Editing a Minibinder Against an Actinomycete Cupin Domain

The starting design is a 66-residue minibinder that lays three β-strands against the strands of its target, a cupin domain-containing protein from Actinomycetes.

Target sequence: LTSAVAQATPGGPGVTGKVLVQRTIGDRDYVLREVTIPPGQGTGWHYHDGTLYAYVKQGTLSHFDATCASDGVYDQGSSLQEPSGADHVHLGQNRGTTDVVLEVLYVLPHGAPFAEDAPNPGCTFQ

Starting binder sequence: MRKVRVIVLVDKNGDDDDDDYEFFDEEDDEKDGKSKEELLKKGEEKAKKLREQGYNPIILVFEFEE

In silico complex, binder last:
């Protein structure tokens, strides 16, 4: 039997990430990664296995929680934190006309992926 | 271009709703005048204030090509 599984929402076309530098200290990976979100695109619904600290280098990031509500609009120069855990499914979108460029520090359990794709929590957008 | 990032991370006694980091951004050869030495000093000053408040911060220094 194939199980009915809600489909994960991957990042949109042209959404990229580039590891700038990383270091493992103890049981944690500290990764500095540059994420680029082209106009009209987004990250897909996801969560993280550790804490993220993001800085907006360019553009404006629209951010949403699993209730489908905006929980922030982050202009160039802003910082935001994303808590860990499957109970923190969220979405980033670029609703502007230029690339959104983020510099993100990931503080992850060693070997964890950057993100865990999640299904759309019932929102009319992604 | 060669870049330096000095990041001060703090675990505020496991309290998840506290500020866990400060992100210091500087480019080694930019006209804004900050050097790696100045960034480290700024990070150490922040870390000192956090230790006086009872925290145990970590300073991460990243150097990379961009």
């Amino acid at each position: 039997l194939t199980s009915a599984v809600a489909q994960a929402t991957p990042g949109g076309p042209g959404v990229t990430g580039k590891v700038l530098v990383q270091r493992t200290i103890g049981d944690r990976d500290y990764v500095l990664r540059e994420v680029t979100i082209p106009p009209g695109q987004g990250t897909g619904w996801h969560y993280h296995d550790g804490t993220l600290y993001a800085y907006v280098k360019q553009g404006t990031l629209s951010h949403f929680d699993a209730t489908c509500a905006s929980d922030g609009v982050y202009d160039q120069g802003s910082s935001l934190q994303e808590p860990s855990g499957a109970d923190h499914v969220h979405l980033g979108q670029n609703r502007g006309t230029t690339d959104v460029v983020l510099e993100v520090l990931y503080v992850l359990p060693h070997g964890a992926p950057f993100a865990e794709d999640a299904p759309n929590p019932g929102c009319t957008f992604q | 271009m060669r870049k330096v990032r000095v990041i001060v991370l703090v675990d505020k006694n496991g309290d998840d709703d506290d500020d866990d980091y400060e992100f210091f951004d500087e480019e080694d050869d930019e006209k804004d005048g900050k050097s790696k030495e100045e960034l480290l000093k700024k990070g150490e000053e922040k870390a000192k204030k956090l230790r006086e408040q009872g925290y145990n911060p970590i300073i991460l220094v990243f150097e990379f090509e961009e």

The binder's Ile7, Leu9, Tyr21, Phe23, Leu60, Phe62 and Phe64 cover a largely hydrophobic target surface that includes Leu20, Val21, Tyr30, Leu32, Tyr53, Tyr55 and Leu105. Binder Val61 makes a backbone hydrogen bond to target Arg23, while binder Arg5 and Glu66 form salt bridges with target Glu103 and Lys57, respectively.

All structures and outcomes here are computed, so every statement about binding rests on prediction, not measurement. Each variant is made from, and compared with, the best design so far, called the template.

Introduced into the binder, Y21F+I58M+E66Q gives an improved predicted affinity. Binder Phe21 keeps the tyrosine's contact with target Tyr53 and adds Ser79, Leu80 and Gln81, while Met58 packs against target Tyr30, which isoleucine only grazed. Gln66 gives up the salt bridge but also removes a negative charge near target Glu34 and Glu103. Fuller packing and less repulsion may both contribute, and this variant becomes the template.

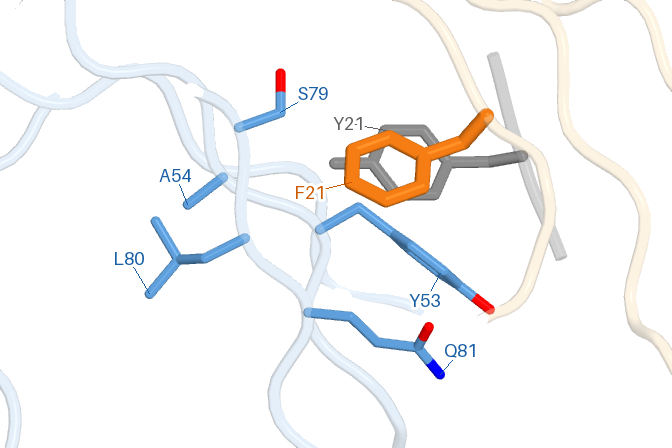
Y21F beside target Tyr53, Ser79, Leu80 and Gln81, with the old side chain gray, the new one orange and target residues blue. Each close-up shows one of several predicted models, with close polar atoms joined by dashes; some don't hold up in repeat predictions, and the text doesn't count them.

If R5E+L60M is made, binding is expected to be poorer. Met60 touches the same target residues as leucine, Tyr30 and Leu105. The charge reversal is the likelier cause, since it replaces the salt bridge to target Glu103 with two neighboring carboxylates. The template is retained.

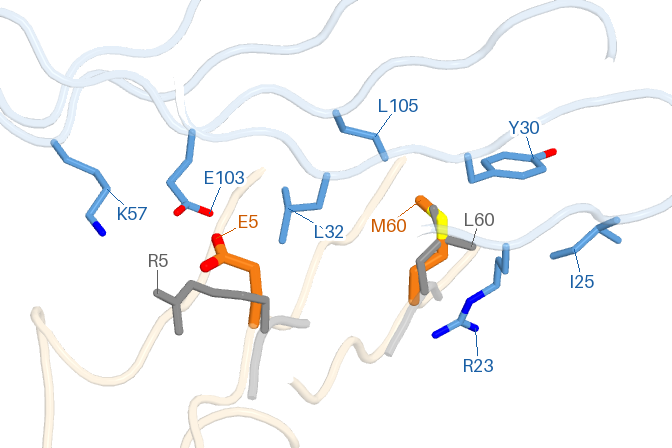
R5E and L60M with target Tyr30, Leu32, Lys57, Glu103 and Leu105.

F23E+Q66Y appears to impair modelled binding severely, and no reliable pose emerges. In the template, binder Phe23 rests on target Tyr53, Ala54, Tyr55 and Glu103, whereas Gln66 is peripheral. Exchanging that ring for a carboxylate among aromatics and beside an acid is probably costly, although Tyr66 may share the blame.

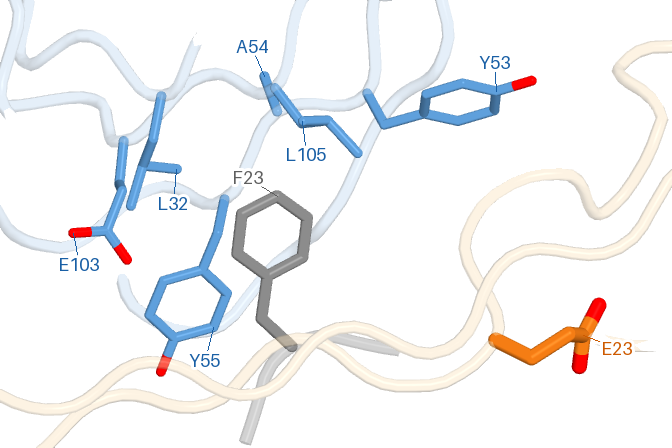
F23E, laid onto the template's pose, near target Tyr53, Ala54, Tyr55 and Glu103.

The predicted interaction of the F21L+V61R variant loses much strength against the template, again without a trustworthy pose. Leucine lacks the flat face that binder Phe21 presents to target Tyr53. Val61 bonds to target Arg23 through its backbone, which arginine could also do, but the edit may bring two positive charges together.

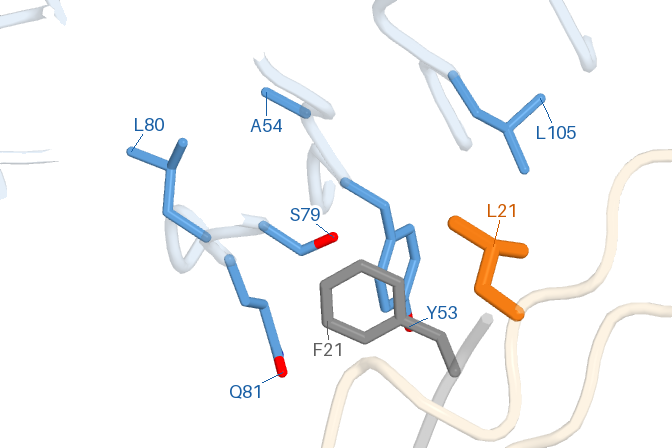
F21L near target Tyr53, Ser79, Leu80 and Gln81.

Under D16G+D25Y, predicted affinity goes up. Binder Asp25 sat near the like charge of target Glu103, whereas Tyr25 packs against target Tyr55 and Lys57, plausibly turning a repulsion into useful contact. Gly16 only brushes target Arg28, but its loop adjusts: binder Asp18 gains a backbone hydrogen bond to target Tyr53 as Asp19 loses its hold there. Both edits enter the template.

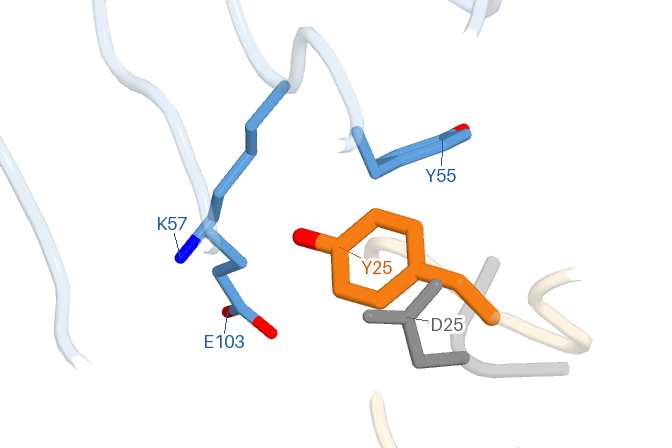
D25Y with target Tyr55, Lys57 and Glu103.

In the presence of R5V+Y25I, modelled binding appears diminished. Binder Val5 still touches target Leu32 but cannot form a salt bridge with Glu103. Binder Ile25 keeps target Tyr55, yet trades Lys57 for Glu103. The acid thus loses its partner and gains a nonpolar neighbor, which may explain the decline.

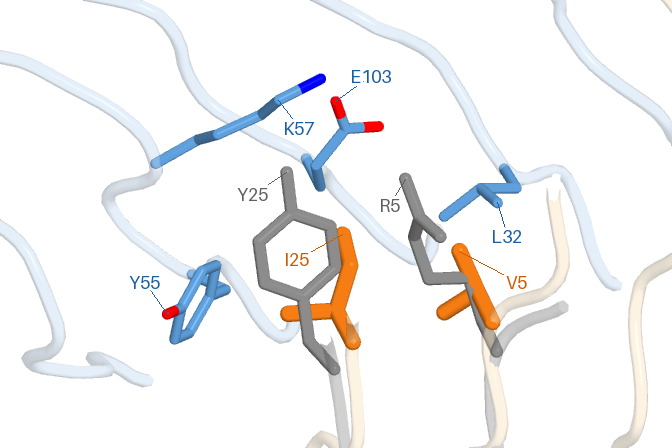
R5V and Y25I with target Leu32, Tyr55, Lys57 and Glu103.

Introduced into the template, F21L+L60Y leaves predicted affinity badly compromised. Binder Leu21 scarcely reaches target Tyr53 and loses Ser79, Leu80 and Gln81, while Tyr60 keeps target Tyr30 but exchanges Leu105 for Ile25. Binder Leu9 and Phe23 also lose packing. Both variants with Leu21 fare very poorly, suggesting that this site needs a ring, though neither tests the edit alone.

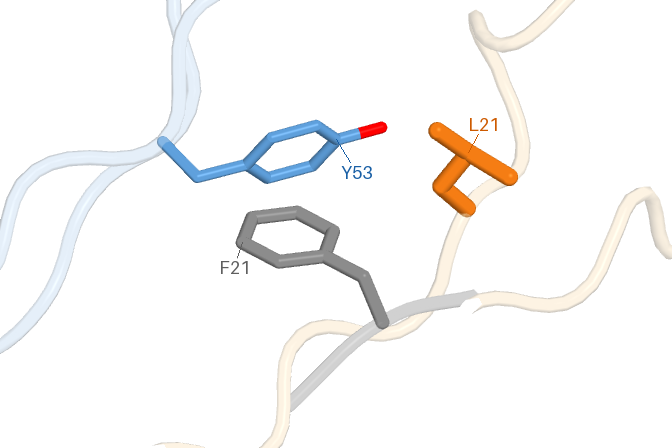
F21L beside target Tyr53, with the old binder laid onto the new pose.

If F21Y+F64I is made, binding is expected to be far poorer. Binder Tyr21 loses target Leu80, and the smaller Ile64 keeps target Leu20 and Leu32 but no longer reaches Val21. Packing thins at both ends of the interface, although these modest changes do not fully explain so large a fall.

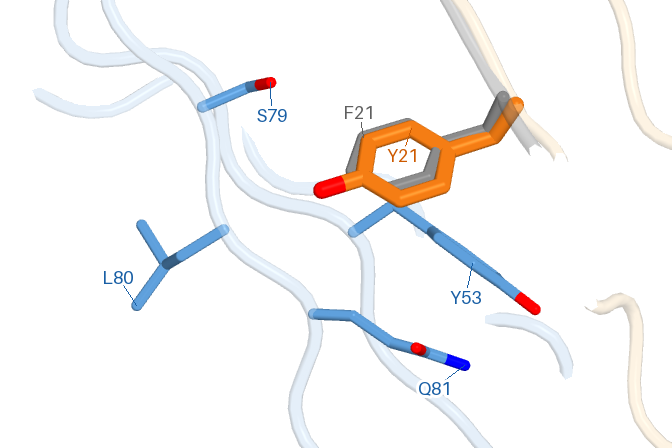
F21Y with target Tyr53, Ser79, Leu80 and Gln81.

I7L+L60V+F62L appears to impair predicted binding. Binder Leu7 preserves the contact with target Leu105, but Val60 and Leu62 both lose it, and Leu62 also leaves target Leu32. New contacts with target Ile25 and Arg23 evidently do not compensate. The smaller side chains probably leave the hydrophobic center underfilled.

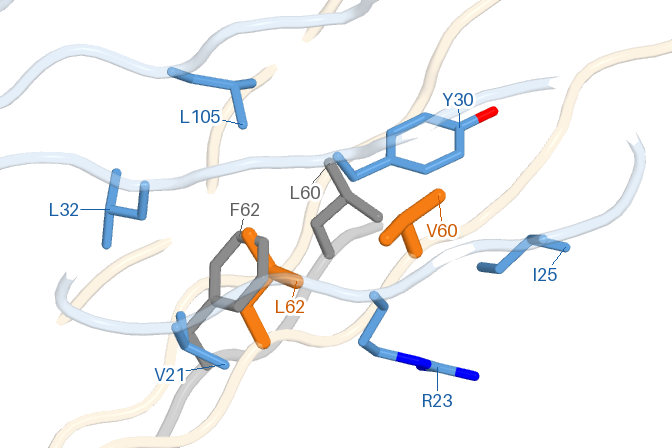
F62L and L60V among target Val21, Arg23, Ile25, Tyr30, Leu32 and Leu105.

The modelled interaction of the L9I+F62Q variant is far weaker than the template's, and its pose is uncertain. Binder Phe62 normally covers target Val21, Leu32 and Leu105, which offer no side-chain hydrogen bonds to a glutamine. Branching at position 9 might also disturb the fit to target Tyr53 and Leu105.

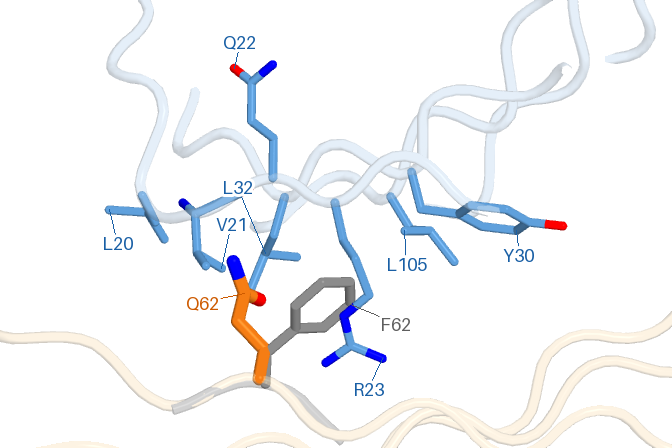
F62Q, laid onto the template's pose, near target Val21, Leu32 and Leu105.

Under F23W+F62Q, predicted affinity drops sharply, and the binder finds no convincing placement. Tryptophan may be too large for the space that binder Phe23 fills beside target Tyr53 and Tyr55. However, Gln62 has already accompanied a similar collapse, so this variant says little about tryptophan itself.

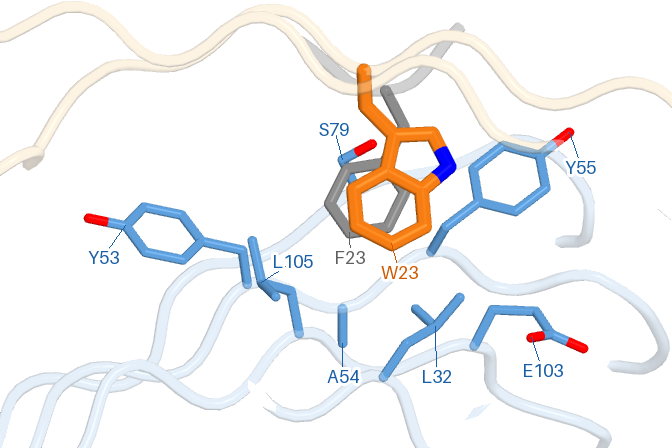
F23W near target Leu32, Tyr53, Ala54 and Tyr55.

In the presence of R5H+M58N, computed binding appears greatly diminished. Binder His5, shorter than arginine and mostly uncharged, keeps target Leu32 but loses the salt bridge to Glu103. The small, polar Asn58 lets go of target Tyr30. Binder Phe21 also slips from target Ser79 and Leu80, suggesting that the loosening spreads beyond the edited sites.

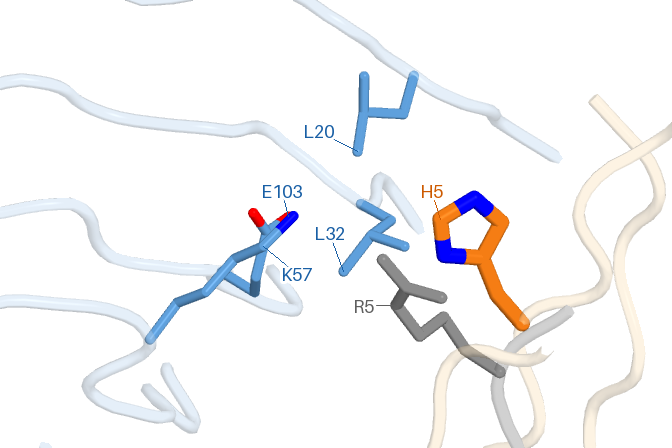
R5H with target Leu20, Leu32, Lys57 and Glu103.

Introduced into the binder, D18H+F64Y+Q66P gives a compromised predicted affinity. Binder His18 keeps the backbone hydrogen bonds to target Tyr53 and Gln81. The more evident losses lie at the other end, where Tyr64 leaves target Leu32 and Pro66 cannot make the hydrogen bond that Gln66 now offers target Glu34.

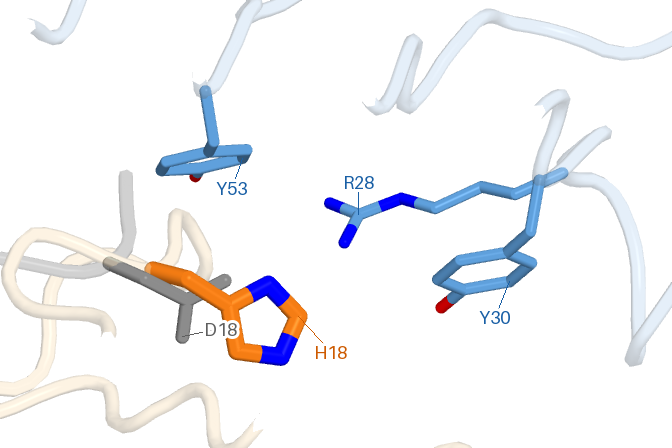
D18H with target Arg28, Tyr30 and Tyr53.

If L9V+F23L+F64Y is made, binding is likely to be poorer in the model. Binder Val9 loses target Tyr53 and Leu105, and Leu23 keeps Tyr53 but loses Ala54 and Tyr55. Binder Tyr64 retains its packing and adds a hydrogen bond to target Glu103, but the whole pose shifts. Shrinking two central side chains probably costs more than that bond repays.

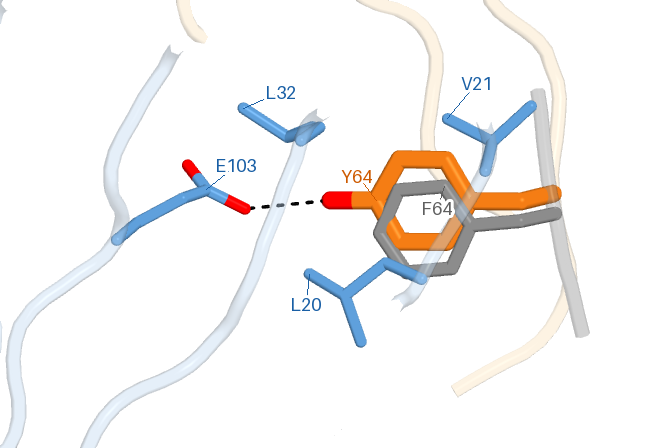
F64Y with target Leu20, Val21, Leu32 and Glu103.

D18Y+F64I appears to weaken predicted binding. Binder Tyr18 keeps its backbone bonds, adds packing on target Tyr30 and Val107, and hydrogen bonds to Tyr30. Binder Ile64, however, holds only target Leu20, losing Val21 and Leu32. A useful loop edit may therefore be masked by the missing ring at position 64.

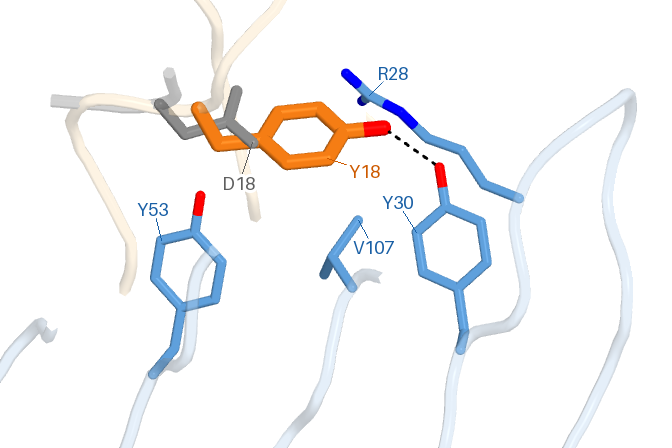
D18Y with target Arg28, Tyr30, Tyr53 and Val107.

The predicted interaction of the G16D+F21Y variant roughly keeps the strength of the template, which stays unchanged. Binder Asp16 only grazes target Pro83. Tyr21 holds target Tyr53 and Gln81 but loses Ser79 and Leu80, while binder Phe23 picks up target Ser79 and Leu105. Tyrosine is thus tolerable here, which points toward Ile64 as the larger problem in F21Y+F64I.

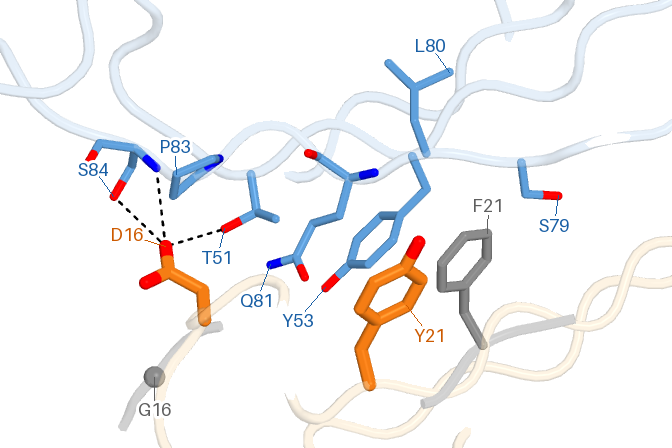
F21Y and G16D near target Tyr53, Ser79, Leu80, Gln81 and Pro83, with the old binder laid onto the new pose.

Under D17E+D18F, predicted affinity rises. Binder Glu17 preserves the hydrogen bond to target Thr51. Phe18 keeps the backbone bonds to target Tyr53 and Gln81 and packs against Tyr30 as well as Tyr53. As with Tyr18, a ring seems to suit these tyrosines, and this time binder Phe64 remains in place. The variant becomes the template.

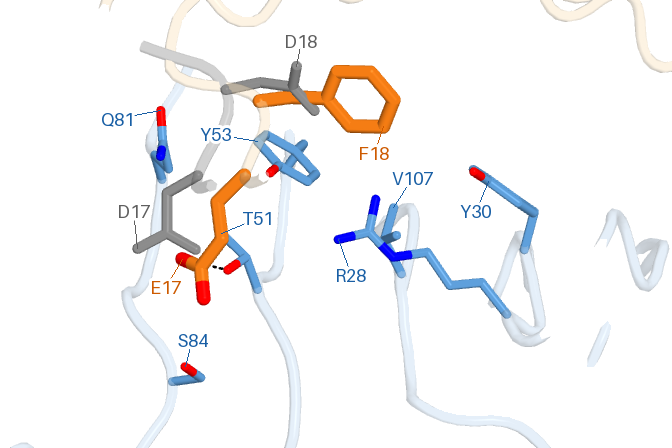
D18F and D17E with target Tyr30, Thr51, Tyr53 and Gln81.

In the presence of E27G+E63D, modelled binding appears reduced. Binder position 27 has no lasting target contact before or after, and Asp63 loses only a glancing touch on target Val21. Binder Phe18 leaves target Tyr30, but the contacts do not explain why. The edits may act indirectly, through the binder's own fold.

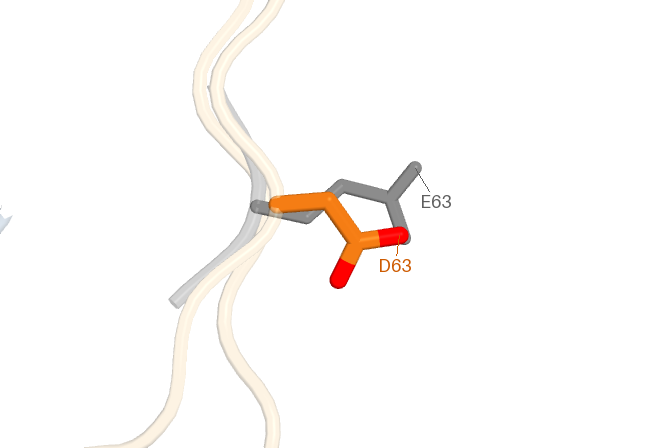
E63D, with no target residue close enough to be drawn.

Introduced into the template, L9S+F62P leaves predicted affinity severely compromised, with no dependable pose. Serine removes the hydrophobic side chain that covered target Tyr53 and Leu105. Proline removes the ring spanning target Val21 to Arg23, Tyr30, Leu32 and Leu105, and probably distorts the strand beside the backbone bond made by binder Val61.

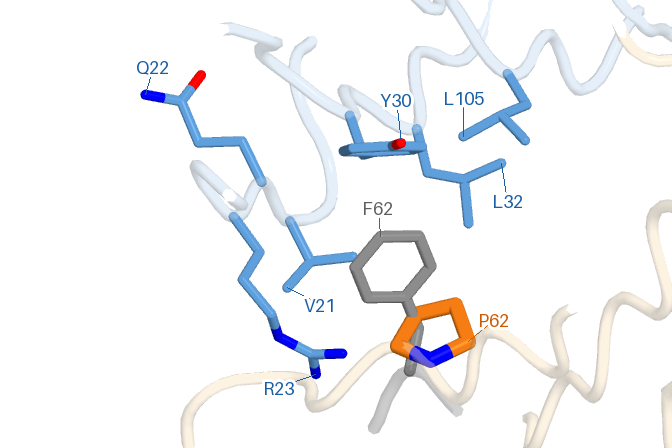
F62P, laid onto the template's pose, near target Val21, Arg23, Tyr30, Leu32 and Leu105.

The best design overall carries D16G+D17E+D18F+Y21F+D25Y+I58M+E66Q. It is predicted to bind far better than the starting design, and its interface is modelled with confidence.

Final binder sequence: MRKVRVIVLVDKNGDGEFDDFEFFYEEDDEKDGKSKEELLKKGEEKAKKLREQGYNPMILVFEFEQ

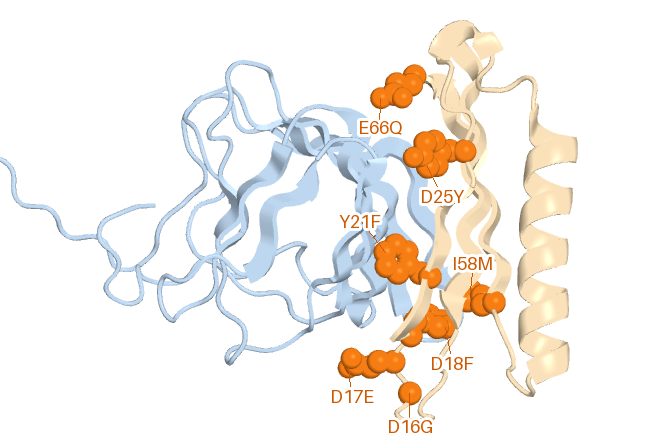
The final complex, with the target pale blue, the binder pale orange and side chains that differ from the start shown as orange spheres.

For this target, the predictions favor a broad hydrophobic face rich in aromatic rings, although the edits came in groups and each preference is an inference. Binder Phe62 and Phe64 cover the target patch around Leu20, Val21 and Leu32. Phenylalanine at binder positions 18 and 23, with phenylalanine or tyrosine at 21, surrounds target Tyr53, and binder Tyr25 extends the packing to Tyr55. Between these groups, binder Ile7, Leu9, Met58 and Leu60 fill the surface over target Tyr30 and Leu105.

At the edges, the models favor binder Arg5 paired with target Glu103, a neutral Gln66 beside target Glu34, and Glu17 bonded to target Thr51, with the backbone bonds from binder positions 18 and 61 intact. They disfavor smaller or polar replacements within the hydrophobic face, acidic residues near target Glu103, and proline in the binder's third strand.